# Design review: a helical minibinder against FAM136A

The starting design was a 67-residue minibinder with two helices, the first of which lay along a helical surface of FAM136A from Protostomia.

Target sequence: MDDAQARVQKAVNSMWNTLDKDCLRKVQIEMLNCSLDCCKNQSLNIEEVQGCMERCSSKLSNTQTFIQNELQMFEDRLQRCVRDCQDRTKDQIGPNPSETELHKHKAGLEKCVVKCVDNHIDLFPNFIKKLTESIKKS

Starting binder sequence: SAMDLIRFFALQIELKVVQWLRRILEQQYQIWLKSPPDTSQAEYFERRREEFRARIAEIRAQIEALR

Modelled complex:
């Protein structure tokens, strides 16, 4: 389990760096250029500059919403995978299991859960592709 | 424990999202500081900066509880 946590952290860091280079930095630059243009527009009073800068955030908000929705779908898929692991383990446990048998089943459950996580890490390239395409279309 | 790993996974990604939004807010604030001063907008940025700091601290605490 600790080893799986380390793989998750490393995989998320790597995925985020790729996502940044492929699309998130472009969204960031667009929002910042929009904000800079607001501040340079000398026909706007102070209150109008504030309103202008607030309006620059729409693509950023859409990107945040898309990521949040994809995270919910990821979590739901992981929960179903883990529940299948738990159900299969319960089906294998007979009446009055020994301590040795329980230890084996716990180890088997852990391997099944780790495989669920690793399989979902392998989906990160698809997640990056979907987000990048969604942002280019908006 | 199995659910803890799923939660750890979700928290790692949420942390990246919130950190990214915080960095963008900080950069927007630096752009604003180079413009004419506006006390009401400064209060907005200071409030948002504290909100992000607090959320990140909460997420990091939850991650450490799962280690």
């Amino acid at each position: 389990m600790d080893d799986a946590q380390a793989r998750v952290q490393k995989a998320v860091n790597s995925m985020w760096n790729t996502l940044d280079k492929d699309c998130l930095r472009k969204v960031q630059i667009e929002m910042l250029n929009c904000s800079l243009d607001c501040c340079k527009n000398q026909s706007l009073n102070i209150e109008e500059v504030q309103g202008c800068m607030e309006r620059c955030s729409s693509k950023l908000s859409n990107t945040q919403t898309f990521i949040q929705n994809e995270l919910q779908m990821f979590e739901d898929r992981l929960q179903r995978c883990v529940r299948d692991c738990q159900d299969r383990t319960k089906d294998q446990i007979g009446p009055n299991p020994s301590e040795t048998e329980l230890h084996k089943h716990k180890a088997g459950l852990e391997k099944c859960v780790v495989k669920c996580v690793d399989n979902h890490i392998d989906l990160f390239p698809n997640f990056i592709k979907k987000l990048t395409e969604s942002i280019k279309k908006s | 424990s199995a659910m803890d790993l799923i939660r750890f996974f979700a928290l790692q990604i949420e942390l990246k999202v919130v950190q990214w939004l915080r960095r963008i807010l900080e950069q927007q604030y630096q752009i604003w500081l180079k413009s004419p001063p506006d006390t009401s907008q400064a209060e907005y940025f200071e409030r948002r900066r504290e909100e992000f700091r607090a959320r990140i601290a909460e997420i990091r605490a939850q991650i450490e509880a799962l280690r």

Binder L5, I6 and F9 sat against a largely hydrophobic patch that included target V8, L78 and V117. Farther along, binder V17 and W20 met target W16, and binder I31 reached target L32. The binder's last two residues hydrogen-bonded to target Q5 and Q9. All structures and binding outcomes here were computed, not measured.

## A to G at position 2 and Q to N at position 12

Introducing G2 and N12 left predicted affinity as it was. Without its methyl group, binder position 2 only grazed target V113, while the shorter amide at position 12 kept target V12 but lost target Q9. The starting design remained the baseline, the best design so far.

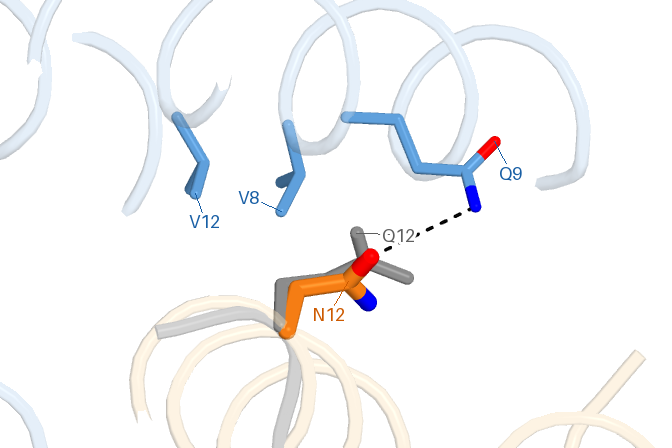
Q to N at position 12 near target V8, Q9 and V12, with the old side chain gray, the new one orange and target residues blue. Here and below, any dashes link polar atoms that lie close in one sampled model; the text goes by what most predictions agree on, which may be fewer bonds.

## R to L at position 23

The predicted consequence of L23 was preserved binding. The arginine had only brushed target W16, and the leucine did little more at target Q28, suggesting a position too peripheral for either to matter much. The baseline kept R23.

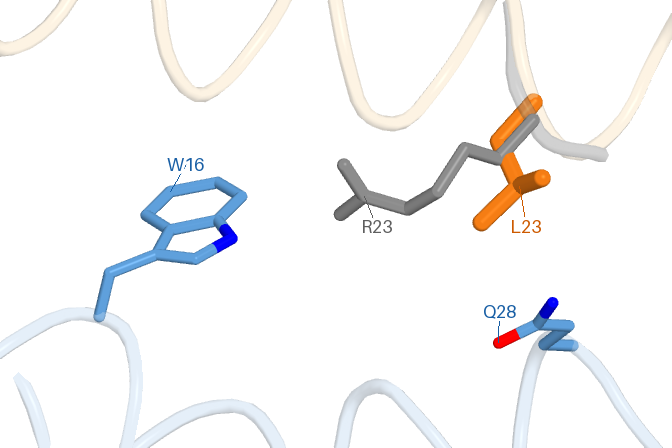
R to L at position 23, with target W16 and Q28.

## E to L at position 14 and L to F at position 66

With L14 and F66, predicted binding moved downward. Neither side chain at binder position 14 held a steady target contact. The backbone hydrogen bond from position 66 to target Q5 disappeared, as did the bond from binder R67 to target Q9. These changes did not establish a cause, and both mutations were dropped.

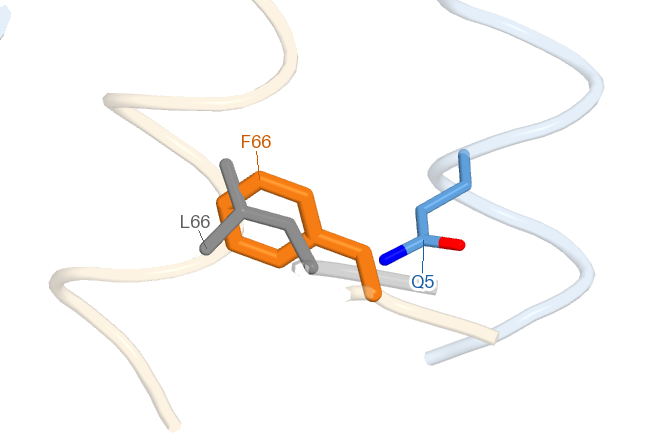
L to F at position 66, beside target Q5.

## Q to M at position 27 and R to N at position 67

Relative to the baseline, the variant with M27 and N67 was predicted to bind about the same. Methionine traded a hydrogen bond to target Q28 for packing against it and still touched target L32. The binder's terminal bonds to target Q5 and Q9 were lost again, so their loss alone probably did not explain the previous result. Neither mutation was kept.

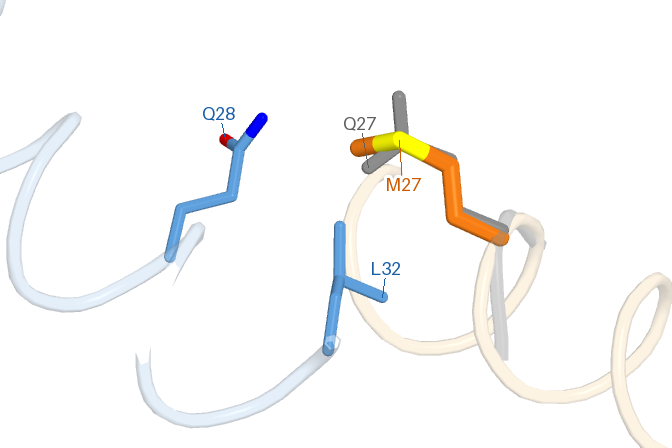
Q to M at position 27, with target Q28 and L32.

## Q to S at position 12 and L to N at position 21

As for S12 and N21, the binder ended up with better predicted binding. The small serine retained target V12 and gave up target Q9. Binder L21 had rested against target L60 and Q64, whereas N21 hydrogen-bonded to that glutamine. Pairing two amides plausibly suited this spot, although neither mutation was tested alone. Both entered the baseline.

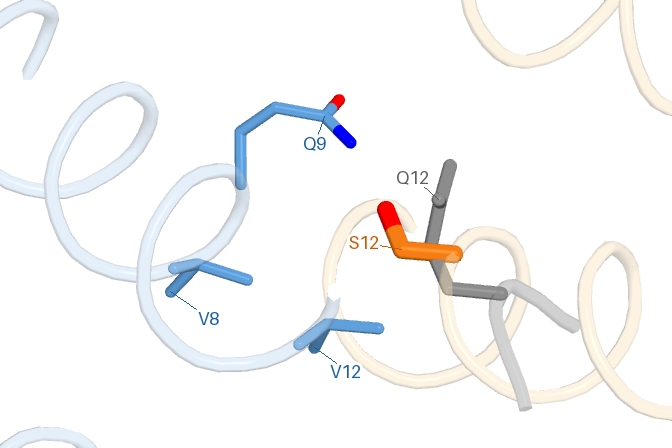
Q to S at position 12, with target V8, Q9 and V12.

## I to L at position 13

With L13 installed, the design was modelled as an equivalent binder. Leucine stayed against target V12 and exchanged target L71 for F74, apparently swapping one hydrophobic contact for another of similar value. The baseline retained I13.

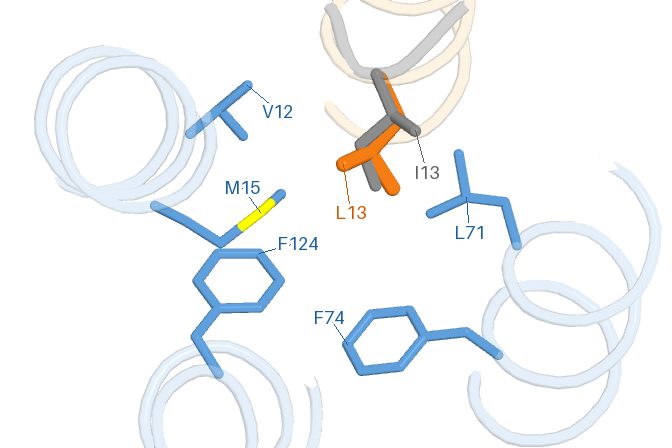
I to L at position 13, among target V12, M15, L71, F74 and F124.

## L to I at position 5 and L to T at position 66

Introducing I5 and T66 weakened predicted affinity. Isoleucine kept target M1, A4 and V117 but lost Q5 and V114. Binder T66 preserved the backbone bond to target Q5, while binder R67 lost its bond to target Q9. Both new side chains branch next to the backbone, which may have suited these helical positions less well. Neither was adopted.

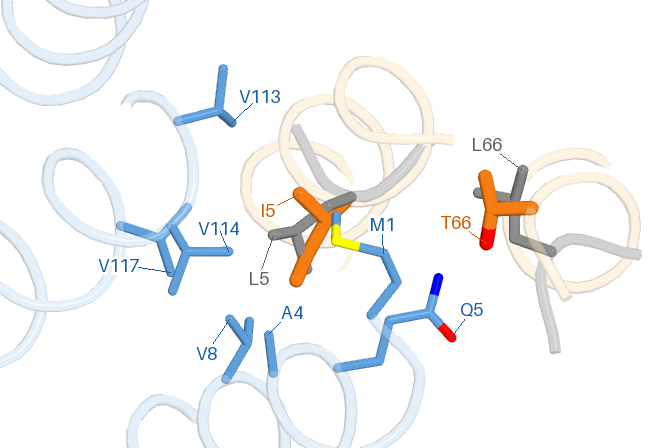
L to I at position 5 and L to T at position 66, with target M1, A4, Q5, V114 and V117.

## F to L at position 9

The computed consequence of L9 was weakened binding. The phenylalanine ring had reached target V8, V12, L78, V117, I121 and F124, and of these leucine kept only V8. This single mutation suggested that the pocket needed the ring's size and shape as well as its hydrophobicity. Binder F9 stayed.

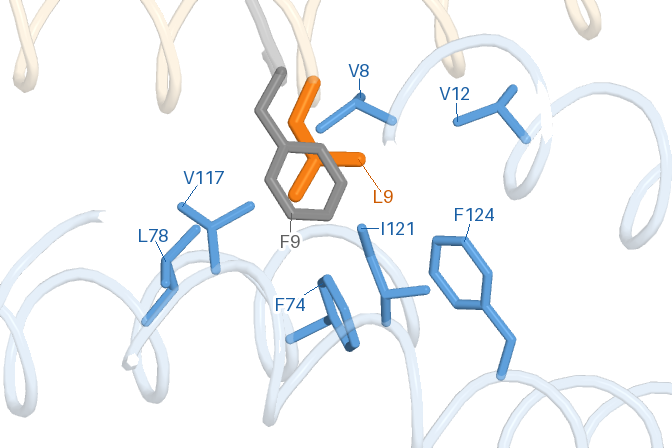
F to L at position 9, among target V8, V12, F74, L78, V117, I121 and F124.

## F to Y at position 9 and D to Q at position 38

With Y9 and Q38, predicted binding showed no clear shift. Tyrosine retained much of the ring's packing and hydrogen-bonded to target E75 and H120, but lost target V117 and I121. In the binder's loop, Q38 settled against target Q50. The polar gains may have offset the hydrophobic losses, and the baseline was unchanged.

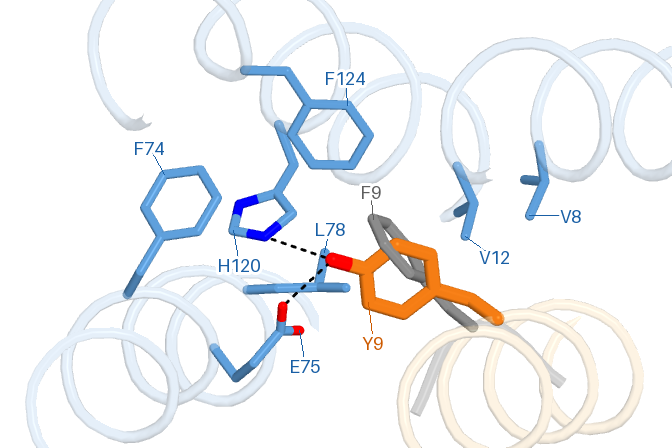
F to Y at position 9, among target V8, V12, E75, L78, H120 and F124.

## L to W at position 5 and L to V at position 66

Relative to the baseline, the variant with W5 and V66 was predicted to bind far worse. Tryptophan touched target V113 in place of V114, while binder A2 and I6 both lost target V113, and A2 also lost target E110. The bulky ring may have displaced its neighbours. Position 66 also lost its backbone bond to target Q5, so the blame could not be assigned to one mutation. Both were discarded.

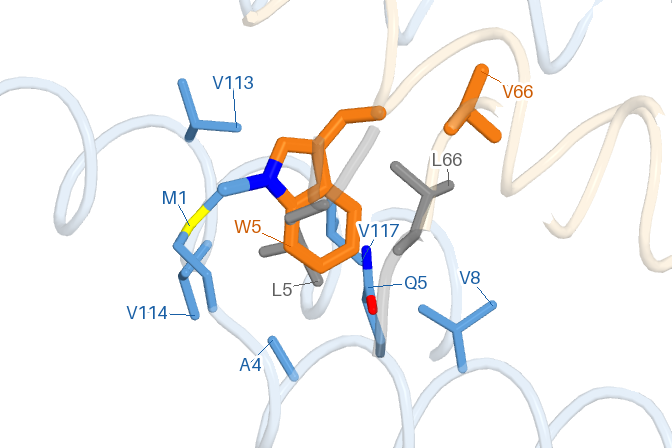
L to W at position 5 and L to V at position 66, with target M1, A4, Q5, V113, V114 and V117.

## F to L at position 8 and N to R at position 21

As for L8 and R21, predicted binding ended up worse. Leucine kept the ring's partners, target Q5, V8 and Q9. The long arginine hydrogen-bonded to target Q68 instead of Q64, and binder F9 lost target V117 and I121. Either the redirected bond or the looser pocket could have mattered. The baseline kept F8 and N21.

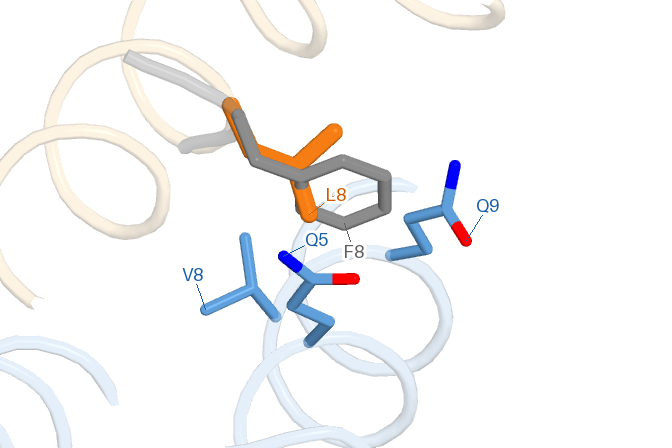
F to L at position 8, with target Q5, V8 and Q9.

## F to I at position 9

With I9 installed, the design was predicted to be a far inferior binder. Isoleucine reached only target V8 and F74, and binder A2, L5 and I6 lost target E110, V114 and V113, respectively. Like leucine, it apparently underfilled the pocket, and its branching may also have unsettled the start of the helix. It was not kept.

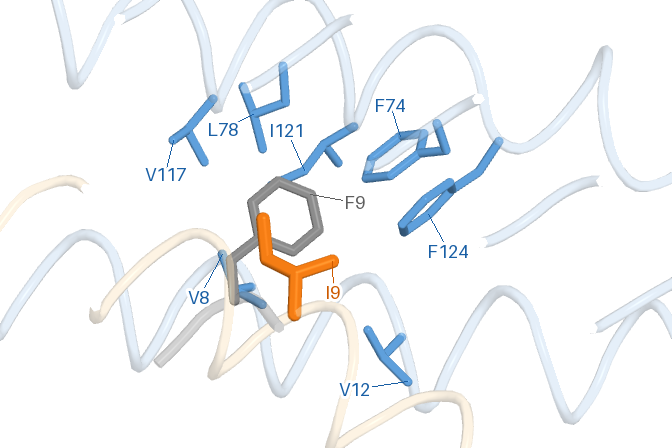
F to I at position 9, among target V8, V12, F74, L78, V117, I121 and F124.

## V to Y at position 17

Introducing Y17 improved predicted affinity. Valine had touched only target W16. Tyrosine kept that contact, extended to target I67, Q68 and L71, and hydrogen-bonded to the backbone of target Q64. The ring probably covered surface that valine could not reach, with its hydroxyl supplying a polar anchor. This mutation joined the baseline.

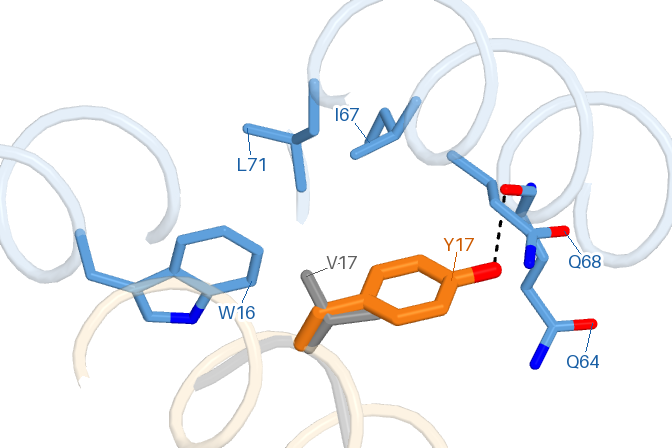
V to Y at position 17, with target W16, Q64, I67, Q68 and L71.

## I to V at position 24

The modelled consequence of V24 was preserved binding. One carbon smaller, valine held target L60 but lost target Q64. Binder W20 shifted its contact from target T63 to L60, perhaps compensating. The baseline kept I24.

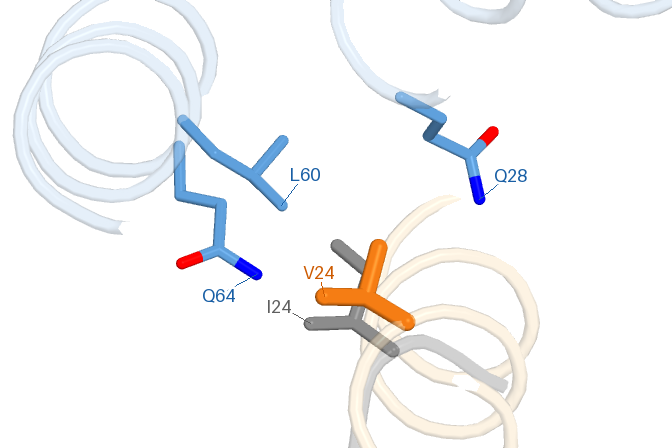
I to V at position 24, with target Q28, L60 and Q64.

## A to L at position 10 and R to E at position 23

With L10 and E23, predicted binding stayed about level. Leucine lay against target E75 and Q79, where alanine had scarcely reached E75, and binder E23 only skimmed target Q28. A hydrophobic side chain may gain little from such polar partners. Neither mutation was carried forward.

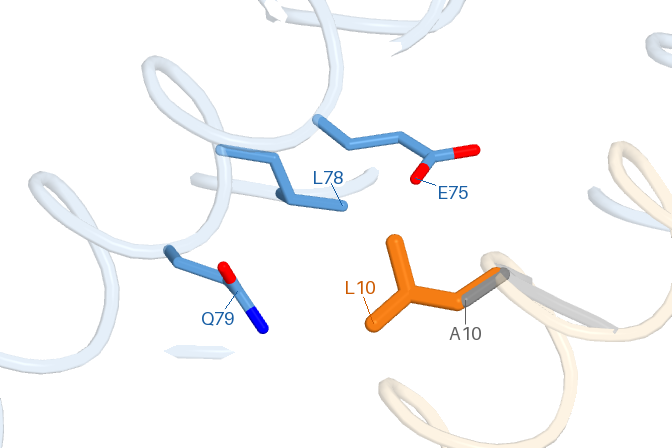
A to L at position 10, with target E75, L78 and Q79.

## P to I at position 36 and T to S at position 39

Relative to the baseline, the variant with I36 and S39 was predicted to bind better. In the binder's loop, position 36 moved from target I46 to Q50, while position 39 had no lasting target contact before or after. Binder W20 and Q28 gained hydrogen bonds to target Q28 and S57, respectively, and binder I24 gained contact with target Q28. Removing proline's backbone constraint may have let the helix seat better, though the two mutations were not separated. Both were kept.

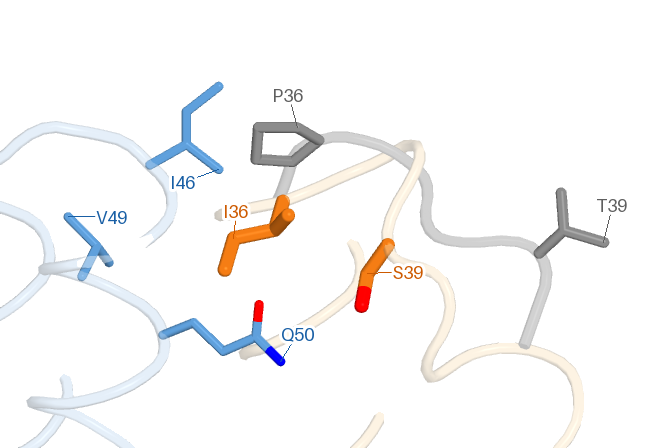
P to I at position 36 and T to S at position 39, with target I46, V49 and Q50.

## S to Q at position 12 and Q to K at position 28

As for Q12 and K28, the binder was expected to bind about as well as before. The restored glutamine regained target Q9, while lysine kept target M31 but lost the bond to target S57. Unless the effects cancelled, neither binder S12 nor that bond was essential, hinting that binder N21 had mattered more in the earlier pair. Neither mutation was adopted.

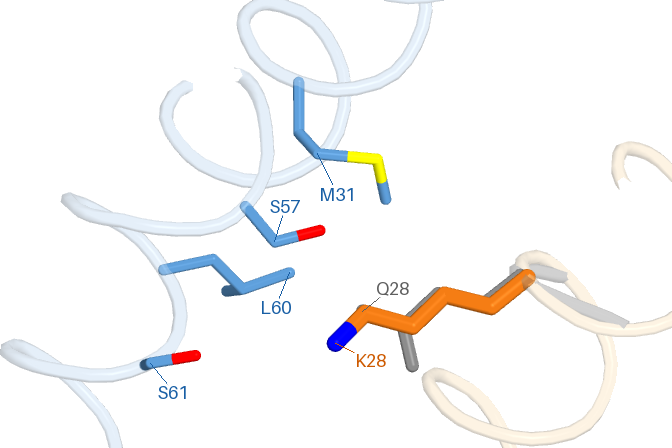
Q to K at position 28, with target M31, S57, L60 and S61.

## The final design and what the target wants

The best design carried Q to S at position 12, V to Y at position 17, L to N at position 21, P to I at position 36 and T to S at position 39. It was predicted to bind far better than the starting design, with a confidently modelled interface.

Final binder sequence: SAMDLIRFFALSIELKYVQWNRRILEQQYQIWLKSIPDSSQAEYFERRREEFRARIAEIRAQIEALR

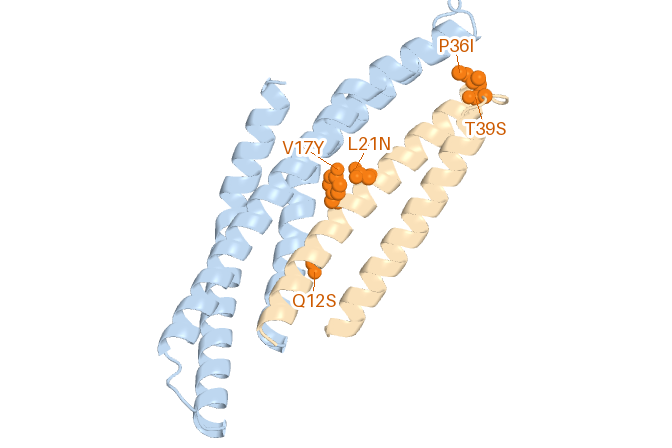
The final complex, with the target pale blue, the binder pale orange and side chains that differ from the start as orange spheres.

The predictions favored an interface carried by the binder's first helix. Position 9 called for an aromatic ring, phenylalanine or probably tyrosine, against target V8, V12, L78 and F124. Position 17 did better with tyrosine, which bridged target W16 and the helix bearing I67 and L71. Binder W20 also made broad contact but was never mutated. Paired mutations gave less direct support for leucine at position 5, asparagine at position 21 facing target Q64, and I36 with S39 in the loop.

The predictions argued most clearly against leucine or isoleucine at position 9. Isoleucine or tryptophan at position 5, replacements of binder L66, and binder L8 with R21 also warranted caution, although each came in a double mutation. Positions 13, 23 and 24 tolerated the substitutions tried, and added contact at position 10 brought no evident gain in predicted binding.